The target is a CdiI immunity protein domain-containing protein from Enterobacterales.

Target sequence: MIEIVSGARILRLSPFERENTPDTPEYDWINTYIEYQLPELKTQFQASFTAGELADLKSDLSAMYQCLLDETDHQDIVFESMENQLNIHFINILHGSVAIELTLRPENSAESVIVKDSFGIDQSYFPALLSGLDEMIHWGK

Starting minibinder: MTRAEVYARADELLEAYQYEGMTAKDAMKQLYKLLKDNGFTSDEISEGMDAMWNAQAEWKKLMAAQ

Co-folded model of the target and the binder:
Amino acid sequence: MIEIVSGARILRLSPFERENTPDTPEYDWINTYIEYQLPELKTQFQASFTAGELADLKSDLSAMYQCLLDETDHQDIVFESMENQLNIHFINILHGSVAIELTLRPENSAESVIVKDSFGIDQSYFPALLSGLDEMIHWGK
Amino acid sequence: MTRAEVYARADELLEAYQYEGMTAKDAMKQLYKLLKDNGFTSDEISEGMDAMWNAQAEWKKLMAAQ
Repeated sequence: MIEIVSGARILRLSPFERENTPDTPEYDWINTYIEYQLPELKTQFQASFTAGELADLKSDLSAMYQCLLDETDHQDIVFESMENQLNIHFINILHGSVAIELTLRPENSAESVIVKDSFGIDQSYFPALLSGLDEMIHWGK
Repeated sequence: MTRAEVYARADELLEAYQYEGMTAKDAMKQLYKLLKDNGFTSDEISEGMDAMWNAQAEWKKLMAAQ
């Protein structure tokens, strides 16, 4: 499970099922509940991620975390899920801060409601974020 | 099926993914079954699934430029 709390904002990703692709496990699908909450808005929907795309995101965030600890720059990370339901941009800014640009599309269709928001995190968020990604990548194994 | 027939079927599947609103999960699952049922090896299946994903990614770039 991944949970990011930034002020009054809560983003939660809760894996609940794995659909295996026996010959190509990087294309195993991790079915996930997505929750996003603010005082003004609450949304919840189901999304699907491949184990491979989550592993790539974990790798990129691991490198960014090391750069934050070393006080060096890292390029922005752009995660756009295969089903286009969760887009997160991680933007490295000065003094160990990371800006998050979030786009949620509950449905994979042009008719979907789109939720866009932004918030900040810092390097102290990364251990839990990386651990939560690892749990999702290995969910149901 | 012959290999040529499998490739033609895979091309039809990619078009459905690109133009007919098929989800990524549905497209990948159907490609996996097509290749598995026709005796493709694990390496060939992995390469085929990567190829479909890469073709879709390039398609999205082309459509975004228009």

Every structure and binding outcome here is a computed prediction, not a measurement.

## Design 1: Positions 24, 25 and 50

True or false: a binder carrying Ala24→Leu, Lys25→Arg and Asp50→Glu outperforms its parent, the starting design. False, it is predicted to underperform.

On the binder's second helix, Lys25 forms a salt bridge with target Glu19, rests against Trp29, and hydrogen-bonds to Asn31, Ser48 and, through a backbone contact, Glu83. Arginine keeps the bridge and the Trp29 contact but drops those hydrogen bonds, perhaps because its broad tip fits poorly. Leu24 loses a backbone bond with target Glu83, and Glu50 a hydrogen bond to target Tyr27, so any of the swaps could contribute. The parent stays.

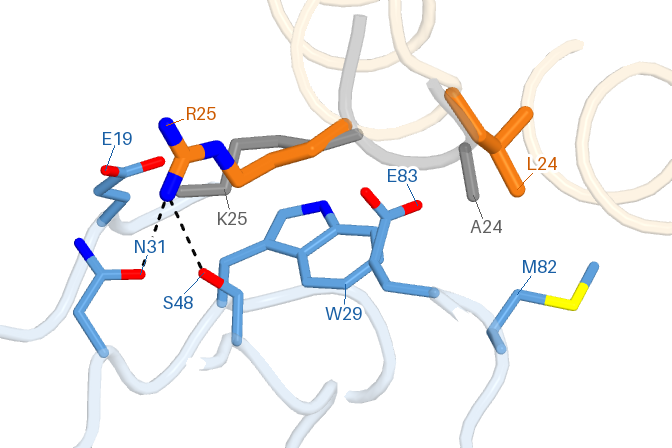
Lys25→Arg and Ala24→Leu near target Glu19, Trp29 and Glu83, with old side chains gray, new ones orange and target residues blue. The close-ups each come from a single predicted structure, whose polar contacts are dashed; the text counts only contacts that most of the models share.

## Design 2: Positions 32, 49 and 50

Do Tyr32→Ala, Met49→Leu and Asp50→Tyr favor binding or disfavor it? Neither, the prediction suggests, and the parent stays.

Ala32 still touches target Pro22 but gives up Thr21 and a hydrogen bond to Asp23. Leu49 keeps target Tyr27 and loses Thr24, while Tyr50 only grazes Tyr27. New packing by binder Met28 and Lys36 may offset these losses.

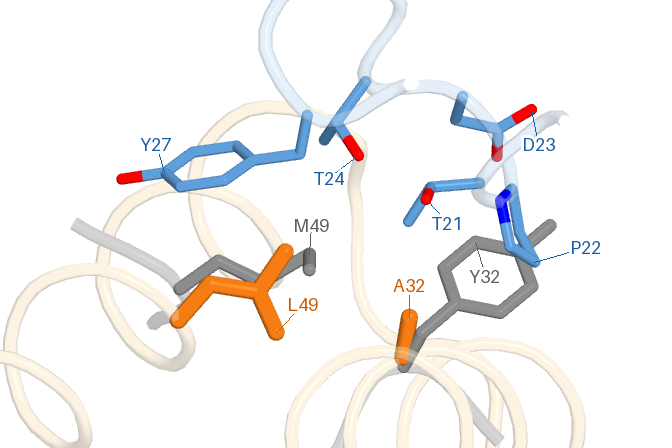
Tyr32→Ala and Met49→Leu beside target Thr21 to Thr24 and Tyr27.

## Design 3: Positions 13, 23 and 53

Do Leu13→Ile, Thr23→Pro and Trp53→Tyr improve recognition of the target? No, predicted recognition worsens, and the swaps are dropped.

The contacts do not explain why. Position 13 remains off the interface, Pro23 brushes target Glu83 and Asn108 as threonine does, and Tyr53 retains the contact with target Met82.

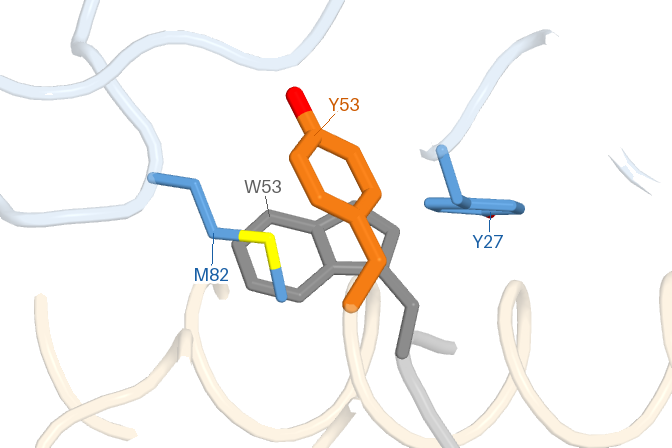
Trp53→Tyr beside target Tyr27 and Met82.

## Design 4: Positions 24 and 25

Which way do Ala24→Leu and Lys25→Gln shift affinity? Downward; predicted affinity drops sharply, so the parent stays.

The binder can no longer be placed reliably, leaving no new contacts to inspect. Uncharged glutamine cannot replace lysine's salt bridge with target Glu19, and leucine may crowd the spot where alanine meets target Met82 and Glu83.

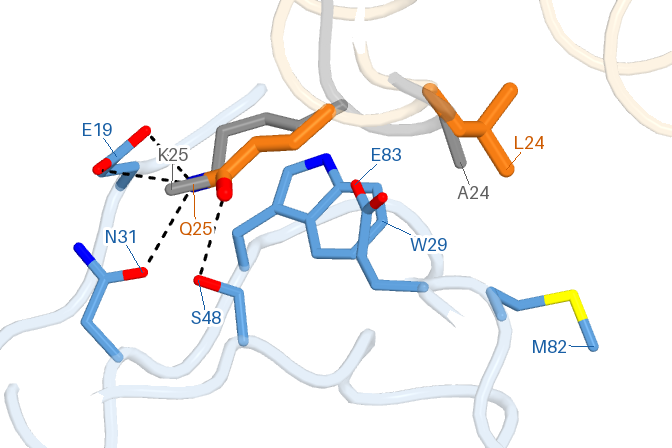
Lys25→Gln and Ala24→Leu with target Glu19, Trp29, Met82 and Glu83.

## Design 5: Positions 42, 46 and 50

Should the combination Ser42→Asp, Ser46→Arg and Asp50→Glu be avoided? Yes, modelled binding drops, and the parent remains.

On the binder's third helix, Arg46 gains a salt bridge with target Glu26, and Glu50 makes a backbone hydrogen bond with target Tyr27. But Asp42 replaces serine's hydrogen bond to target Asp23 with a meeting of two negative charges, and binder Tyr32 also loses its bond to Asp23. That disruption plausibly outweighs the new bridge.

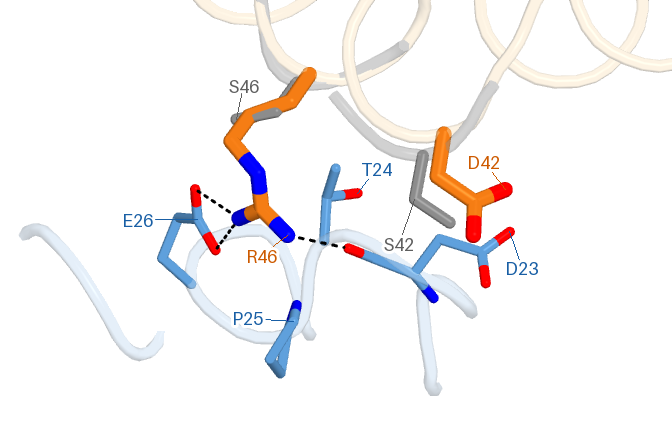
Ser46→Arg and Ser42→Asp near target Asp23, Thr24 and Glu26.

## Design 6: Positions 20, 46 and 57

True or false: the Glu20→Ala, Ser46→Gly and Ala57→Leu variant outperforms the parent. True, it is predicted to bind far better, and it becomes the new parent.

Direct contacts offer little explanation. Positions 20 and 57 have no steady target partner before or after, and Gly46 trades a hydrogen bond to target Glu26 for a faint touch on Thr24. Removing Glu20 might ease long-range repulsion from this acidic site, but no swap is tested alone.

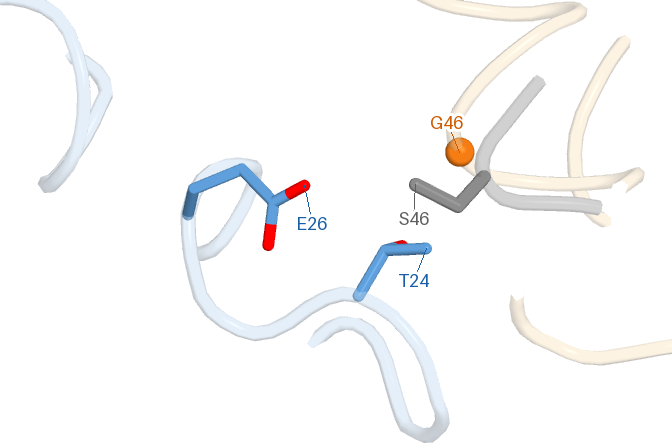
Ser46→Gly beside target Thr24 and Glu26.

## Design 7: Positions 17, 19 and 57

Do Tyr17→Phe, Tyr19→Asn and Leu57→Ala favor binding or disfavor it? They disfavor it in the prediction, so Design 6 remains the parent.

Among these positions, the only contact lost is Tyr17's glancing one with target Met82, which hardly explains the decline. The smaller side chains at 19 and 57 may support the binder's own helices less well.

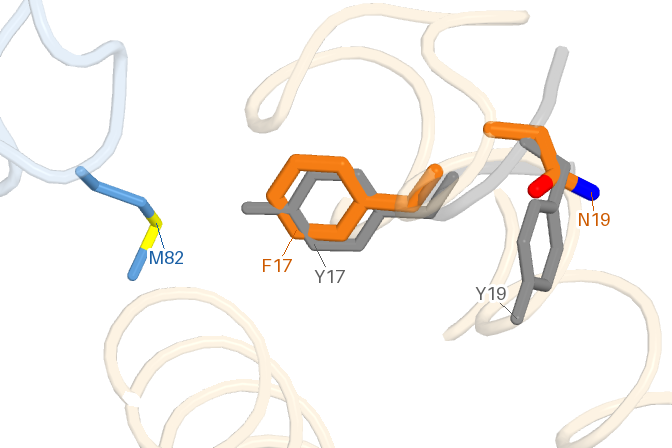
Tyr17→Phe and Tyr19→Asn with target Met82.

## Design 8: Positions 24 and 49

Do Ala24→Lys and Met49→Asn confer better recognition? No, computed recognition worsens greatly, and neither is kept.

No dependable bound arrangement emerges. In the parent, Ala24 sits against target Met82, and Met49 against target Thr21 and Tyr27. A long charged chain may not fit the first site, and a short polar one may cover the second poorly.

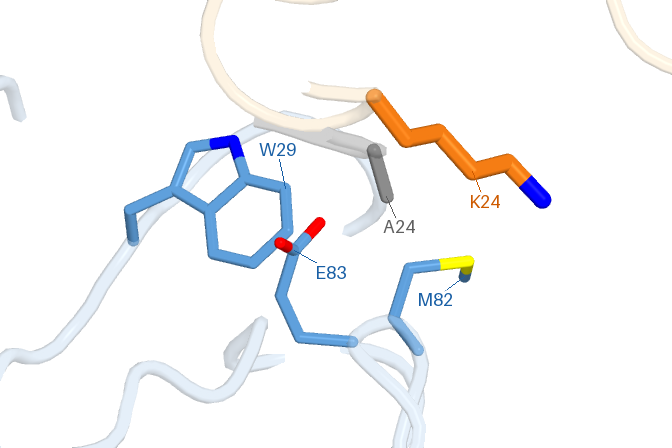
Ala24→Lys with target Trp29, Met82 and Glu83.

## Design 9: Positions 23, 32 and 36

In which direction do Thr23→His, Tyr32→Val and Lys36→His move affinity? Steeply downward, by prediction; the parent stays.

The binder's placement becomes uncertain, so only the parent offers clues. There Thr23 scarcely meets the target, whereas Tyr32 hydrogen-bonds to target Pro22 and Asp23, and Lys36 pairs with Asp23. Valine has no hydroxyl and histidine is mostly uncharged, so both holds on this target loop probably weaken together.

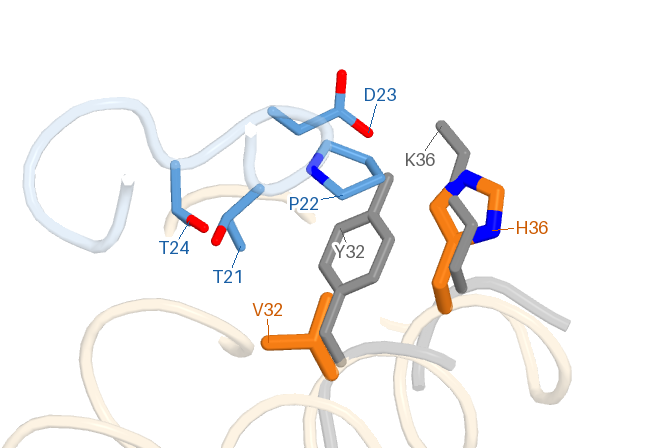
Tyr32→Val and Lys36→His with target Thr21 to Thr24.

## Design 10: Positions 24, 32 and 50

Should the trio Ala24→Ile, Tyr32→Arg and Asp50→Val be avoided? Yes, expected binding falls a long way, and the parent is retained.

With no trustworthy complex, the cause is uncertain. Arginine removes the ring lying on target Thr21 and Pro22, and valine's side chain cannot hydrogen-bond to target Tyr27. Yet Design 2 tolerates other swaps at both positions, which casts suspicion on added bulk at 24.

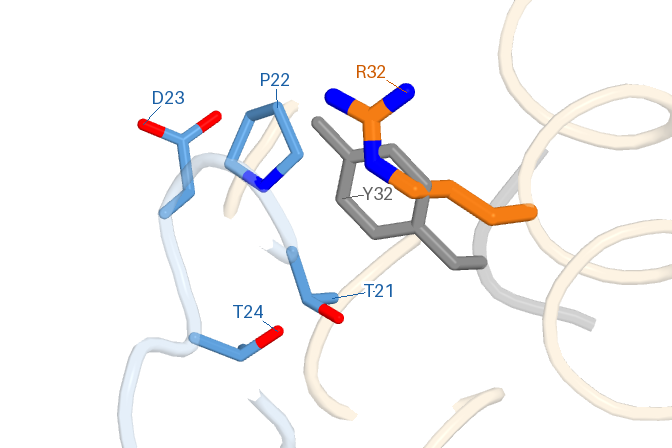
Tyr32→Arg with target Thr21 to Thr24.

## Design 11: Positions 17 and 56

True or false: Tyr17→Phe with Gln56→Leu outperforms the parent. True, by a large predicted margin, and this becomes the parent.

Gln56 has no steady target contact, but leucine settles against target Met82, whose flexible, nonpolar side chain suits a hydrophobic partner. Binder Tyr32 also engages target Asp23 more fully. Phe17 loses tyrosine's light touch on Met82, making Leu56 the likelier contributor, though the swaps are not separated.

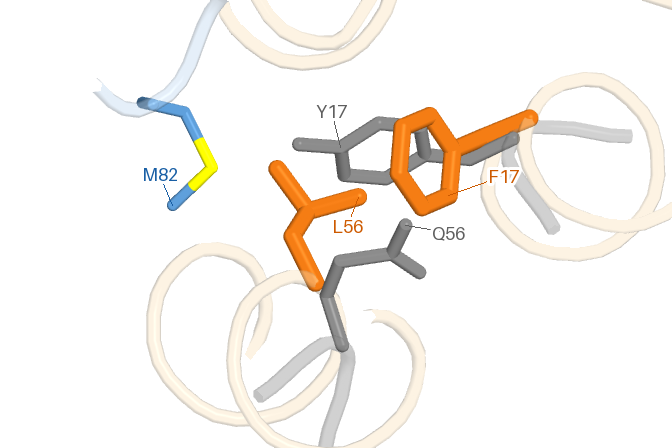
Gln56→Leu and Tyr17→Phe with target Met82.

## Design 12: Positions 29, 32 and 56

Do Lys29→Glu, Tyr32→Leu and Leu56→Phe help binding or hinder it? They are predicted to hinder it, leaving Design 11 as the parent.

Glu29 turns a salt bridge with target Glu19 into likely repulsion, and nearby binder Lys25 loses target Ser48. Leu32 keeps only Thr21 on the target loop, while Phe56 still meets target Met82. The first two swaps therefore look more costly.

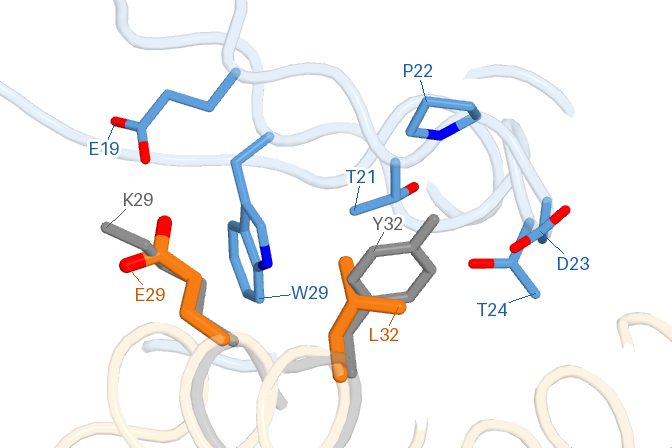
Tyr32→Leu and Lys29→Glu near target Glu19, Thr21 and Asp23.

## Design 13: Positions 36, 56 and 60

Do Lys36→Glu, Leu56→Ala and Lys60→Arg improve recognition? No, modelled recognition is much poorer, and the parent stays.

Glu36 abandons the salt bridge with target Asp23, and binder Tyr32 loses its hydrogen bonds there too. Ala56 still touches target Met82, though with less surface to offer. Arg60 keeps Met82 and adds target Asn84 but loses a bond to the backbone of target Ser81. The charge reversal is a plausible main cause.

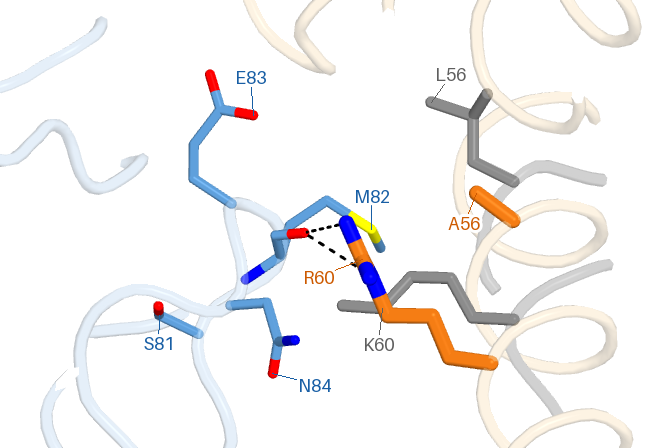
Lys60→Arg and Leu56→Ala beside target Ser81, Met82 and Asn84.

## Design 14: Positions 28 and 57

Where does affinity go with Met28→Glu and Leu57→Met? It is expected to fall sharply, so both are discarded.

Binder Met28 lies against target Tyr27 and Trp29, whereas glutamate retains only Tyr27. Met57 preserves leucine's contact with target Met82. The likelier penalty is placing a negative charge against aromatic rings in an already acidic region.

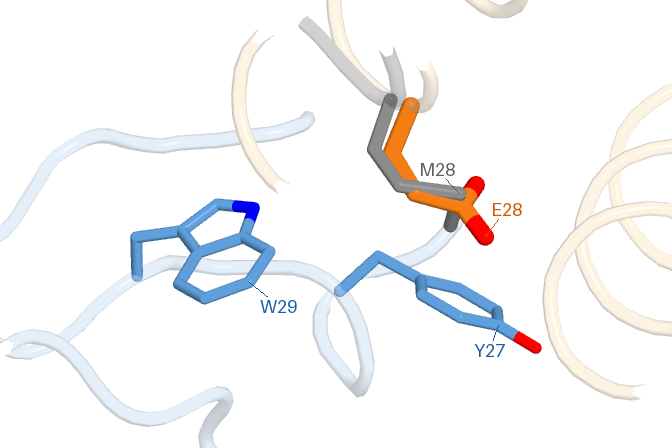
Met28→Glu beside target Tyr27 and Trp29.

## Design 15: Positions 23 and 24

Should Thr23→Val with Ala24→Gly be avoided? Not necessarily; the pair is predicted to be neutral, and the parent stays.

Gly24 loses target Met82 but keeps the backbone bond with Glu83, while Val23 makes fuller contact with target Asn108. This fits the idea that position 24 mainly needs to be small.

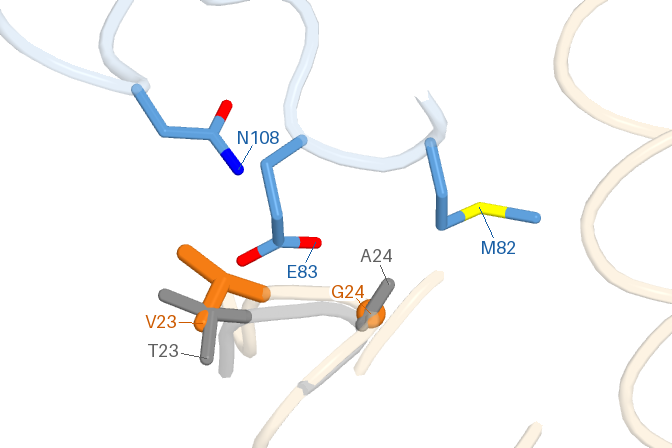
Ala24→Gly and Thr23→Val near target Met82, Glu83 and Asn108.

## Design 16: Positions 50 and 57

True or false: Asp50→Glu with Leu57→Tyr outperforms the parent. False, the two roughly tie in predicted binding, and the parent stays.

Glu50 gives up a hydrogen bond to target Tyr27 but escapes the like charge of target Glu26, changes that may cancel. Tyr57 only skims target Met82, suggesting that leucine's closer contact is dispensable.

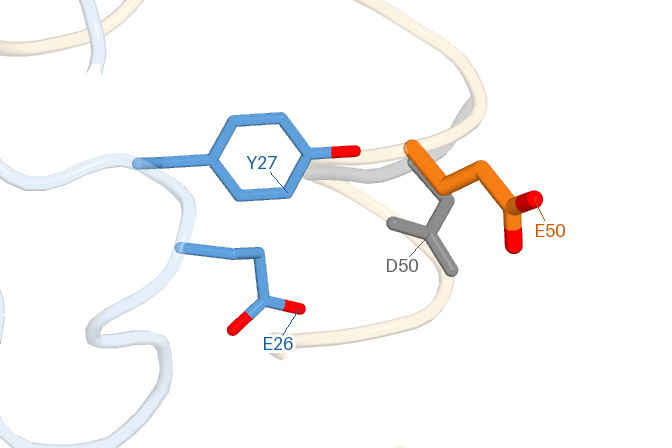
Asp50→Glu beside target Glu26 and Tyr27.

## What does this target want?

The best design overall is Design 11, predicted to bind far better than the start. It carries Tyr17→Phe, Glu20→Ala, Ser46→Gly, Gln56→Leu and Ala57→Leu.

Final sequence: MTRAEVYARADELLEAFQYAGMTAKDAMKQLYKLLKDNGFTSDEIGEGMDAMWNALLEWKKLMAAQ

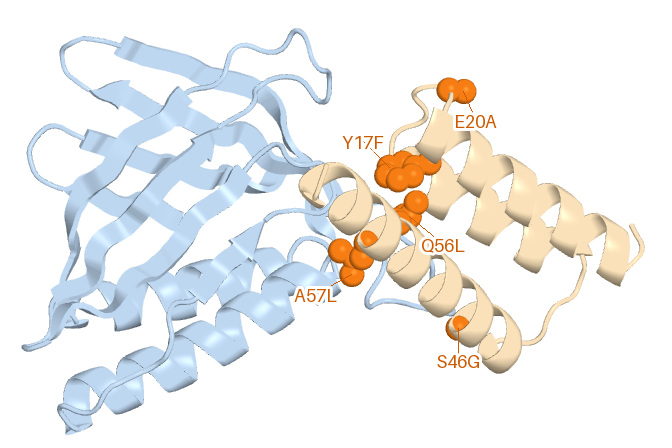
The final complex, with the target pale blue, the binder pale orange and side chains that differ from the start as orange spheres.

Because every design combines swaps, preferences at single positions are inferences. The predictions favor positive charges facing the target's acids: binder Lys25 and Lys29 at Glu19, and Lys36 at Asp23, supported by hydrogen bonds from binder Tyr32 and Ser42. They also favor nonpolar cover, with binder Met28 on target Tyr27 and Trp29, methionine or leucine at 49 on Tyr27, and binder Trp53, Leu56 and Leu57 around target Met82, whose backbone bonds to binder Lys60.

Binder position 24 does best as alanine or glycine, while 50 and 57 allow some variety and 32 accepts alanine in one combination. The predictions argue against bulk at 24, replacing Lys25, and acidic side chains at 28, 29, 36 or 42.